Scientist: The target is a PEP-CTERM sorting domain-containing protein from Burkholderiales.

Target sequence: MHSKRLAATLATLGALCAQPALADTTWTWSYTGAGITAGGSFVTSDVADAQGFHEITSITGTRNGDAITGLYPTGSAIPGNEPYALDNLVRVGPQGQVTVHGFGYATASGGHANPYYADFLSPPVYTEVFTTASSFDEVPISFSATIVPEPASIALALCGLAAVGVRASSRRVPT

Starting minibinder: DIEELKTGFREFIASPGDEAVSKNLKRAIREEKADFDEDDRPSLERLERMFKRIVAQNGTPDAQEALELLEELLQ

Predicted complex (target, then binder):
């Protein structure tokens, strides 16, 4: 047995075994504004603070067709928006689903976005700051984020238990 | 009143170069100072943060004076 085949098999089985471990929540998010369409998914911790906010740990999606390359670090400002540091927090509505600090992400074309909730305005409004090396834009947006239920994972686990038993089904599936 | 100030600031964001909007914002800040409620401080600190950013980009004399009034209020 070549070590390459053994290593690949063990890595695959390790990844499959690690997938059922859950501690994270997946959300869909989107927003629109004048000349802005953005959306995708993010993952948060399961732990909410006293105000219901969860920490965003990763983000995927697009902004105006431009790929999102990653979450911008908590405690930093996006380039061009200093000193306004991000907190990368989200909660279920209907109140402001992000804070006045908001979350941030980079795009493949070299832009950075900071959506936030301007609760210091009346009426309150979601707002996006978007920066590039040569530009700064701040635009009102309509933002929404919703938790993605995991009924498929629950249904799959129940089907596996009912059919054969988890261990036997798992060994048959990953041929 | 804090709500009038929040409304005036929203108008400022829409028209940051408008002299009348900035003058009205100065008036609203002075009225808030005269009847300041400590429960409003967190909202006013958030307004100050956003206001500083916009004034740095637009730089009109009336907007700068409004920012100085808000900074004095929050001292």
């Amino acid at each position: 047995m070549h070590s390459k085949r053994l290593a690949a098999t063990l890595a695959t089985l390790g990844a499959l075994c690690a997938q059922p471990a859950l501690a994270d929540t997946t959300w869909t998010w989107s927003y629109t504004g004048a000349g802005i369409t953005a959306g995708g998914s993010f993952v948060t911790s399961d732990v909410a603070d006293a105000q219901g906010f969860h920490e965003i740990t990763s983000i995927t999606g697009t902004r105006n067709g431009d790929a999102i390359t990653g979450l911008y670090p908590t405690g930093s400002a996006i380039p061009g928006n200093e000193p306004y540091a991000l907190d990368n927090l989200v909660r279920v509505g209907p109140q402001g689903q992000v804070t006045v600090h908001g979350f941030g992400y980079a795009t493949a074309s070299g832009g950075h976005a900071n959506p936030y909730y301007a609760d210091f305005l009346s009426p309150p409004v979601y707002t996006e700051v978007f920066t590039t090396a040569s530009s700064f834009d701040e635009v009102p947006i309509s933002f929404s984020a919703t938790i993605v239920p995991e009924p498929a994972s629950i249904a799959l686990a129940l089907c596996g238990l009912a059919a054969v038993g988890v261990r036997a089904s798992s060994r048959r599936v990953p041929t | 009143d804090i709500e009038e100030l929040k409304t005036g600031f929203r108008e400022f964001i829409a028209s940051p170069g408008d002299e009348a909007v900035s003058k009205n914002l100065k008036r609203a800040i002075r009225e808030e100072k005269a009847d300041f409620d400590e429960d409003d401080r967190p909202s006013l600190e958030r307004l100050e943060r956003m206001f500083k950013r916009i004034v740095a980009q637009n730089g009109t004399p009336d907007a700068q004076e409004a920012l100085e009034l808000l900074e004095e209020l929050l001292q």

Colleague: All the structures and binding effects here come from computation, not from measurement.

Scientist: The first mutant is M50P. In helix 3 of the binder, M50 lies against the target's F120 and E138. What happens?

Colleague: Predicted affinity is lower, so the starting design remains the template we build on. The mutant has no reliable binding pose. Proline lacks a backbone NH and probably distorts this contact helix.

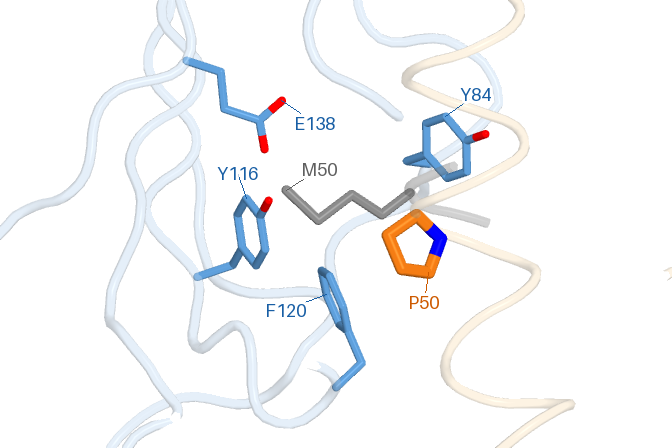
M50P near target Y84, Y116, F120 and E138, with the old side chain in gray, the new one in orange and target residues in blue. Only one of the repeated predictions is pictured each time, with dashes for its possible hydrogen bonds; the discussion ignores those that don't recur across predictions.

Scientist: What about R46F? This arginine, also in helix 3, rests on the target's V100 and F120.

Colleague: That is expected to be a weaker binder, and its placement is uncertain. Those neighbors are hydrophobic, but a rigid ring may fit them less well than arginine's flexible stem, and it gives up the polar tip.

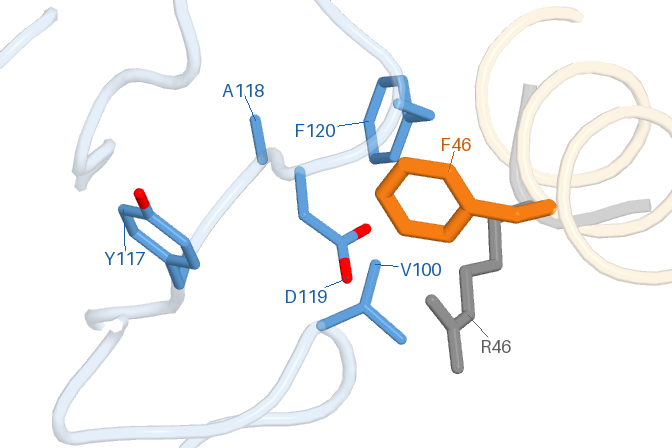
R46F laid onto the earlier design's pose, with target V100, Y117, A118, D119 and F120.

Scientist: I54 is in the same helix but has no consistent contact with the target. How does I54E fare?

Colleague: The swap is expected to reduce affinity, and no dependable pose emerges. Contacts don't explain this. The new charge might repel the target's nearby E138 or disturb the binder's own packing.

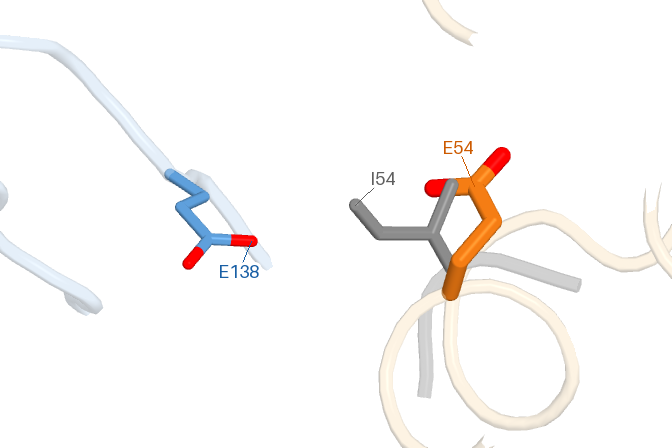
I54E laid onto the earlier design's pose, with target E138.

Scientist: R53, in helix 3, leans on the target's F136 and forms a salt bridge with E138. What does R53A do?

Colleague: It lowers predicted affinity and leaves the binding mode unresolved. Alanine has neither the reach to cover the ring nor the charge to pair with glutamate, so either loss could matter.

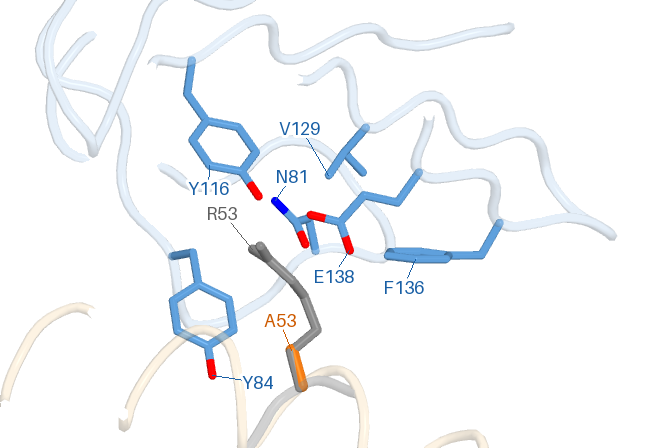
R53A laid onto the earlier design's pose, with target N81, Y84, Y116, V129, F136 and E138.

Scientist: In helix 1, K6 lies along the target loop of F120, L121 and S122. And K6S?

Colleague: We expect a weaker binder, with no trustworthy pose. Lysine's long carbon chain can cover hydrophobic surface, and serine is probably too short to do the same.

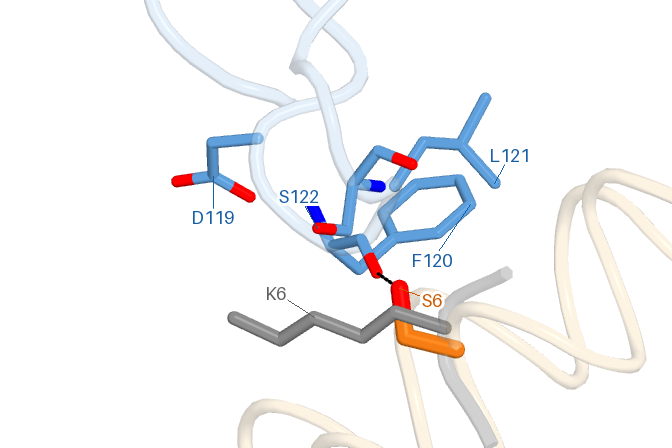
K6S with target D119, F120, L121 and S122.

Scientist: Back at R46, against the target's V100 and F120, what comes of R46Y?

Colleague: Predicted affinity falls, and the model cannot place the binder with confidence. Tyrosine adds a hydroxyl, yet it loses ground as phenylalanine does. That suggests the site prefers arginine's flexibility, charge or hydrogen bonding to an aromatic ring.

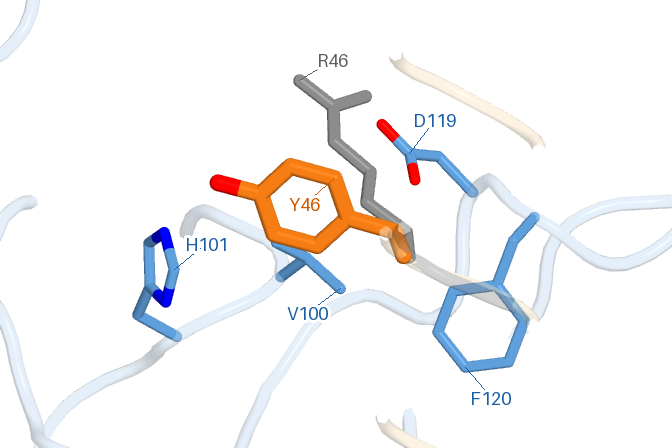
R46Y laid onto the earlier design's pose, with target V100, H101, D119 and F120.

Scientist: M50F puts a ring where methionine meets the target's F120 and E138. What is the result?

Colleague: It is expected to reduce affinity, and the docking is uncertain. Aromatic rings can stack favorably, but this space may be too tight for one.

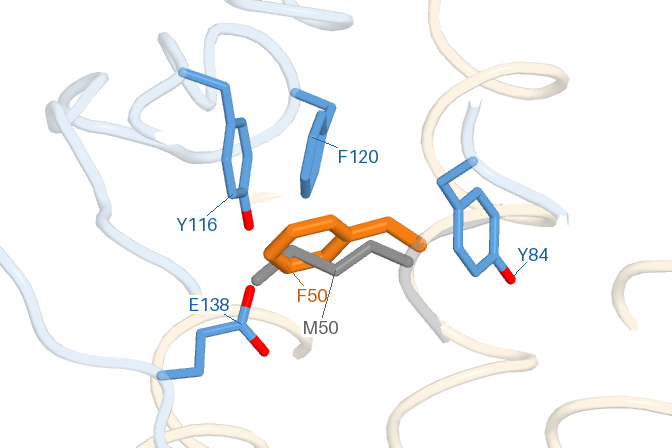
M50F laid onto the earlier design's pose, with target Y84, Y116, F120 and E138.

Scientist: F9, in helix 1, nestles against the target's F120 and L121. How about F9L?

Colleague: The mutant is expected to bind more weakly and has no well-defined pose. Leucine is still hydrophobic, so the size and flat face of phenylalanine may be what counts.

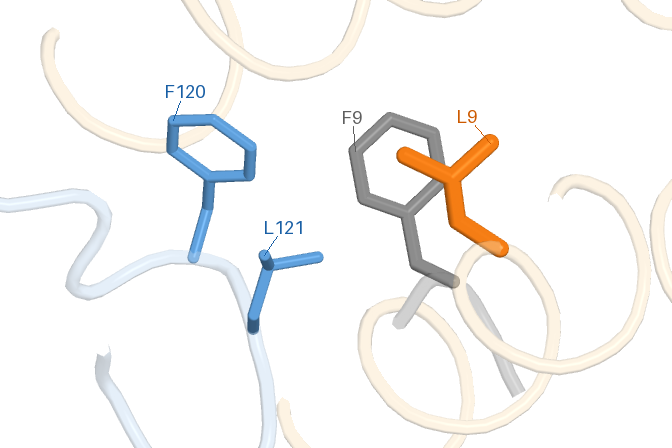
F9L with target F120 and L121.

Scientist: Its neighbor R10 contacts the target's L121, P123 and V125, and hydrogen bonds to the P123 backbone. What does R10M give?

Colleague: Lower predicted affinity, again without a convincing pose. Methionine keeps a long chain but cannot donate a hydrogen bond, which may matter beside this loop's backbone.

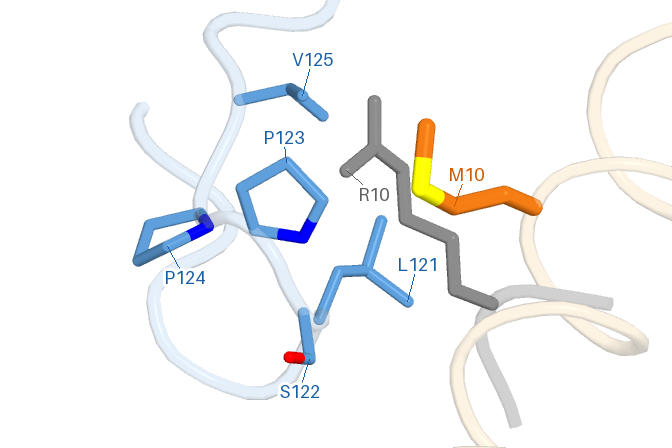
R10M with target L121, S122, P123, P124 and V125.

Scientist: I2, near the start of helix 1, makes no lasting contact with the target. What about I2M?

Colleague: Predicted affinity is higher, and this becomes the template. M2 makes no lasting contact either, so the interface offers no direct explanation. Methionine generally suits a helix better than isoleucine, which might help.

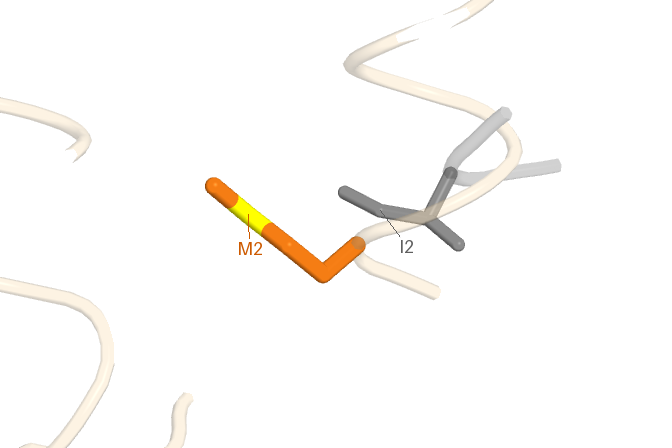
I2M, with no target residue close enough to be drawn.

Scientist: In this template, R10 only grazes the target's S122 and P123. How does R10T do?

Colleague: It is expected to be a much stronger binder, so the template now carries I2M/R10T. T10 hydrogen bonds to the backbone of the target's S122. A short polar side chain may meet that loop more neatly than a long, mobile arginine, and methionine could not supply such a bond.

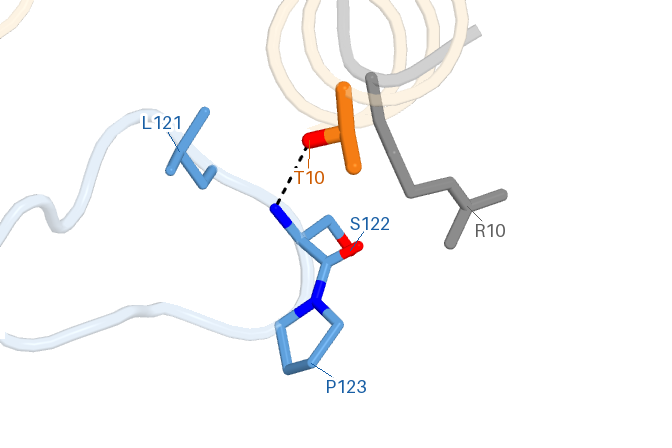
R10T with target L121, S122 and P123.

Scientist: M50 still sits against the target's F120 and E138. What happens with M50V?

Colleague: Predicted affinity is about the same, and the template keeps methionine. V50 retains the contact with F120 but not with E138. A modest hydrophobic side chain seems sufficient, whereas proline and phenylalanine, on the starting template, probably bring problems of backbone shape and bulk.

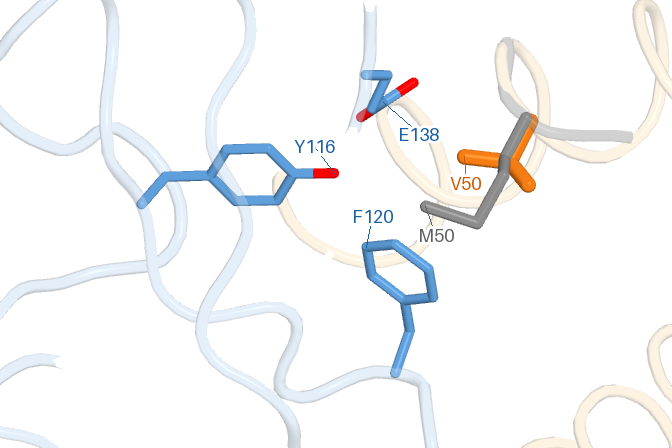
M50V with target Y116, F120 and E138.

Scientist: And F9I, replacing the ring that rests against the target's F120 and L121?

Colleague: That swap is expected to reduce affinity sharply. I9 only brushes those two residues, and the binder's R49 loses its salt bridge with the target's E138. Together with F9L, this suggests that smaller aliphatic side chains cannot fill the ring's place.

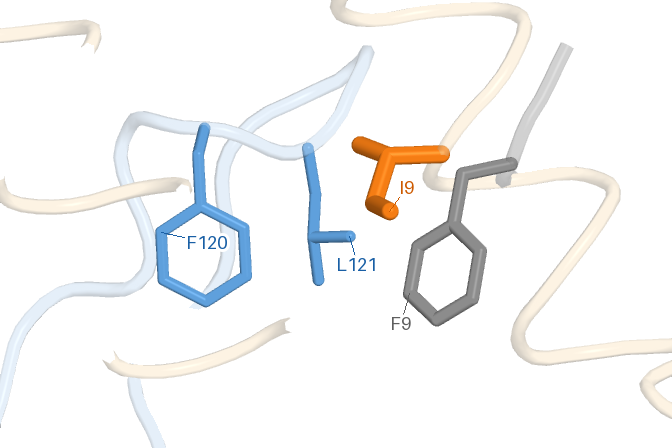
F9I with target F120 and L121.

Scientist: S43, in helix 3, hydrogen bonds to the target's D119. What does S43V do?

Colleague: Predicted affinity is far lower. V43 makes only glancing contact with the target's F120, and the binder shifts. Its K6 loses a hydrogen bond to the D119 backbone, and its F9 comes away from F120 and L121. In exchange, K6 meets the target's L121 and S122, and the binder's E3 hydrogen bonds to S122. Valine has no hydroxyl to offer aspartate, so the serine probably helps hold the binder in register.

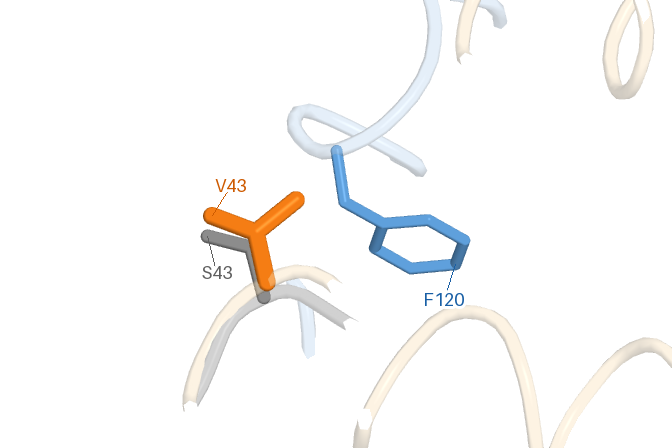
S43V with target F120, the old binder laid onto the new pose.

Scientist: V21, in helix 2, has no regular contact with the target. How does V21A turn out?

Colleague: It is expected to enhance affinity and joins the template, making I2M/R10T/V21A. A21 has no regular contact either, so any benefit is presumably indirect. Alanine favors helices more than valine and may steady the fold.

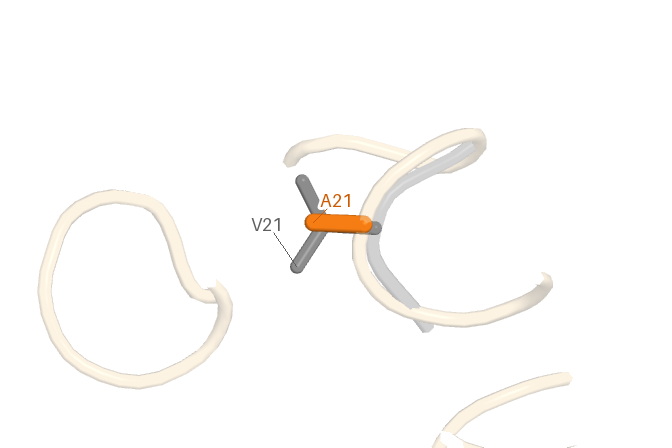
V21A, with no target residue close enough to be drawn.

Scientist: Q64, in helix 4, also makes no persistent contact with the target. What about Q64E?

Colleague: Predicted affinity is essentially unchanged, so the template keeps glutamine. E64 doesn't engage the target either, and the added charge seems to matter little there.

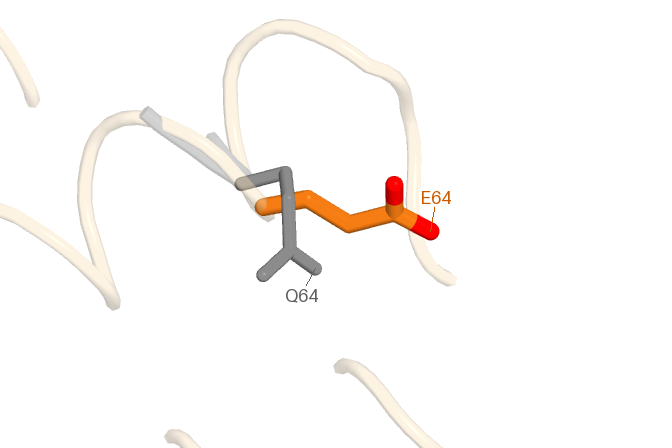
Q64E, with no target residue close enough to be drawn.

Scientist: Which design comes out best overall?

Colleague: I2M/R10T/V21A. Its predicted affinity is far higher than the starting design's, and its interface is modelled with confidence. R10T gives the largest single step.

Final sequence: DMEELKTGFTEFIASPGDEAASKNLKRAIREEKADFDEDDRPSLERLERMFKRIVAQNGTPDAQEALELLEELLQ

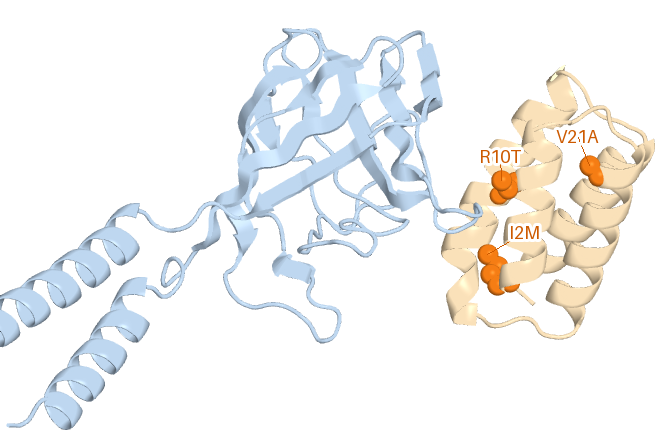
The whole final complex, with the target in pale blue, the binder in pale orange and the side chains that differ from the start as orange spheres.

Scientist: So what does this target want from a binder?

Colleague: The predictions favor surrounding the target's F120 with hydrophobic surface, supplied by the binder's F9, L47 and M50 and the stems of K6 and R46. Position 9 does best with its aromatic ring, while position 50 accepts methionine or valine. Along the same target loop they favor small hydroxyl side chains: T10 for the S122 backbone and S43 for D119, whose backbone also bonds to the binder's K6.

They also favor the arginines of helix 3. R46 lies against the target's Y84, V100, Y116 and F120, and hydrogen bonds to N114 and the backbones of V100 and H101. R53 covers the target's F136. R49 meets the target's Y84 and F136, bonds to N81 and pairs with E138, though no swap tests it. Away from the interface, M2 and A21 are preferred, for reasons that remain unclear.

The predictions argue against rings at 46, proline or phenylalanine at 50, leucine or isoleucine at 9, methionine at 10, valine at 43, glutamate at 54, and cutting back the long side chains at 6 and 53.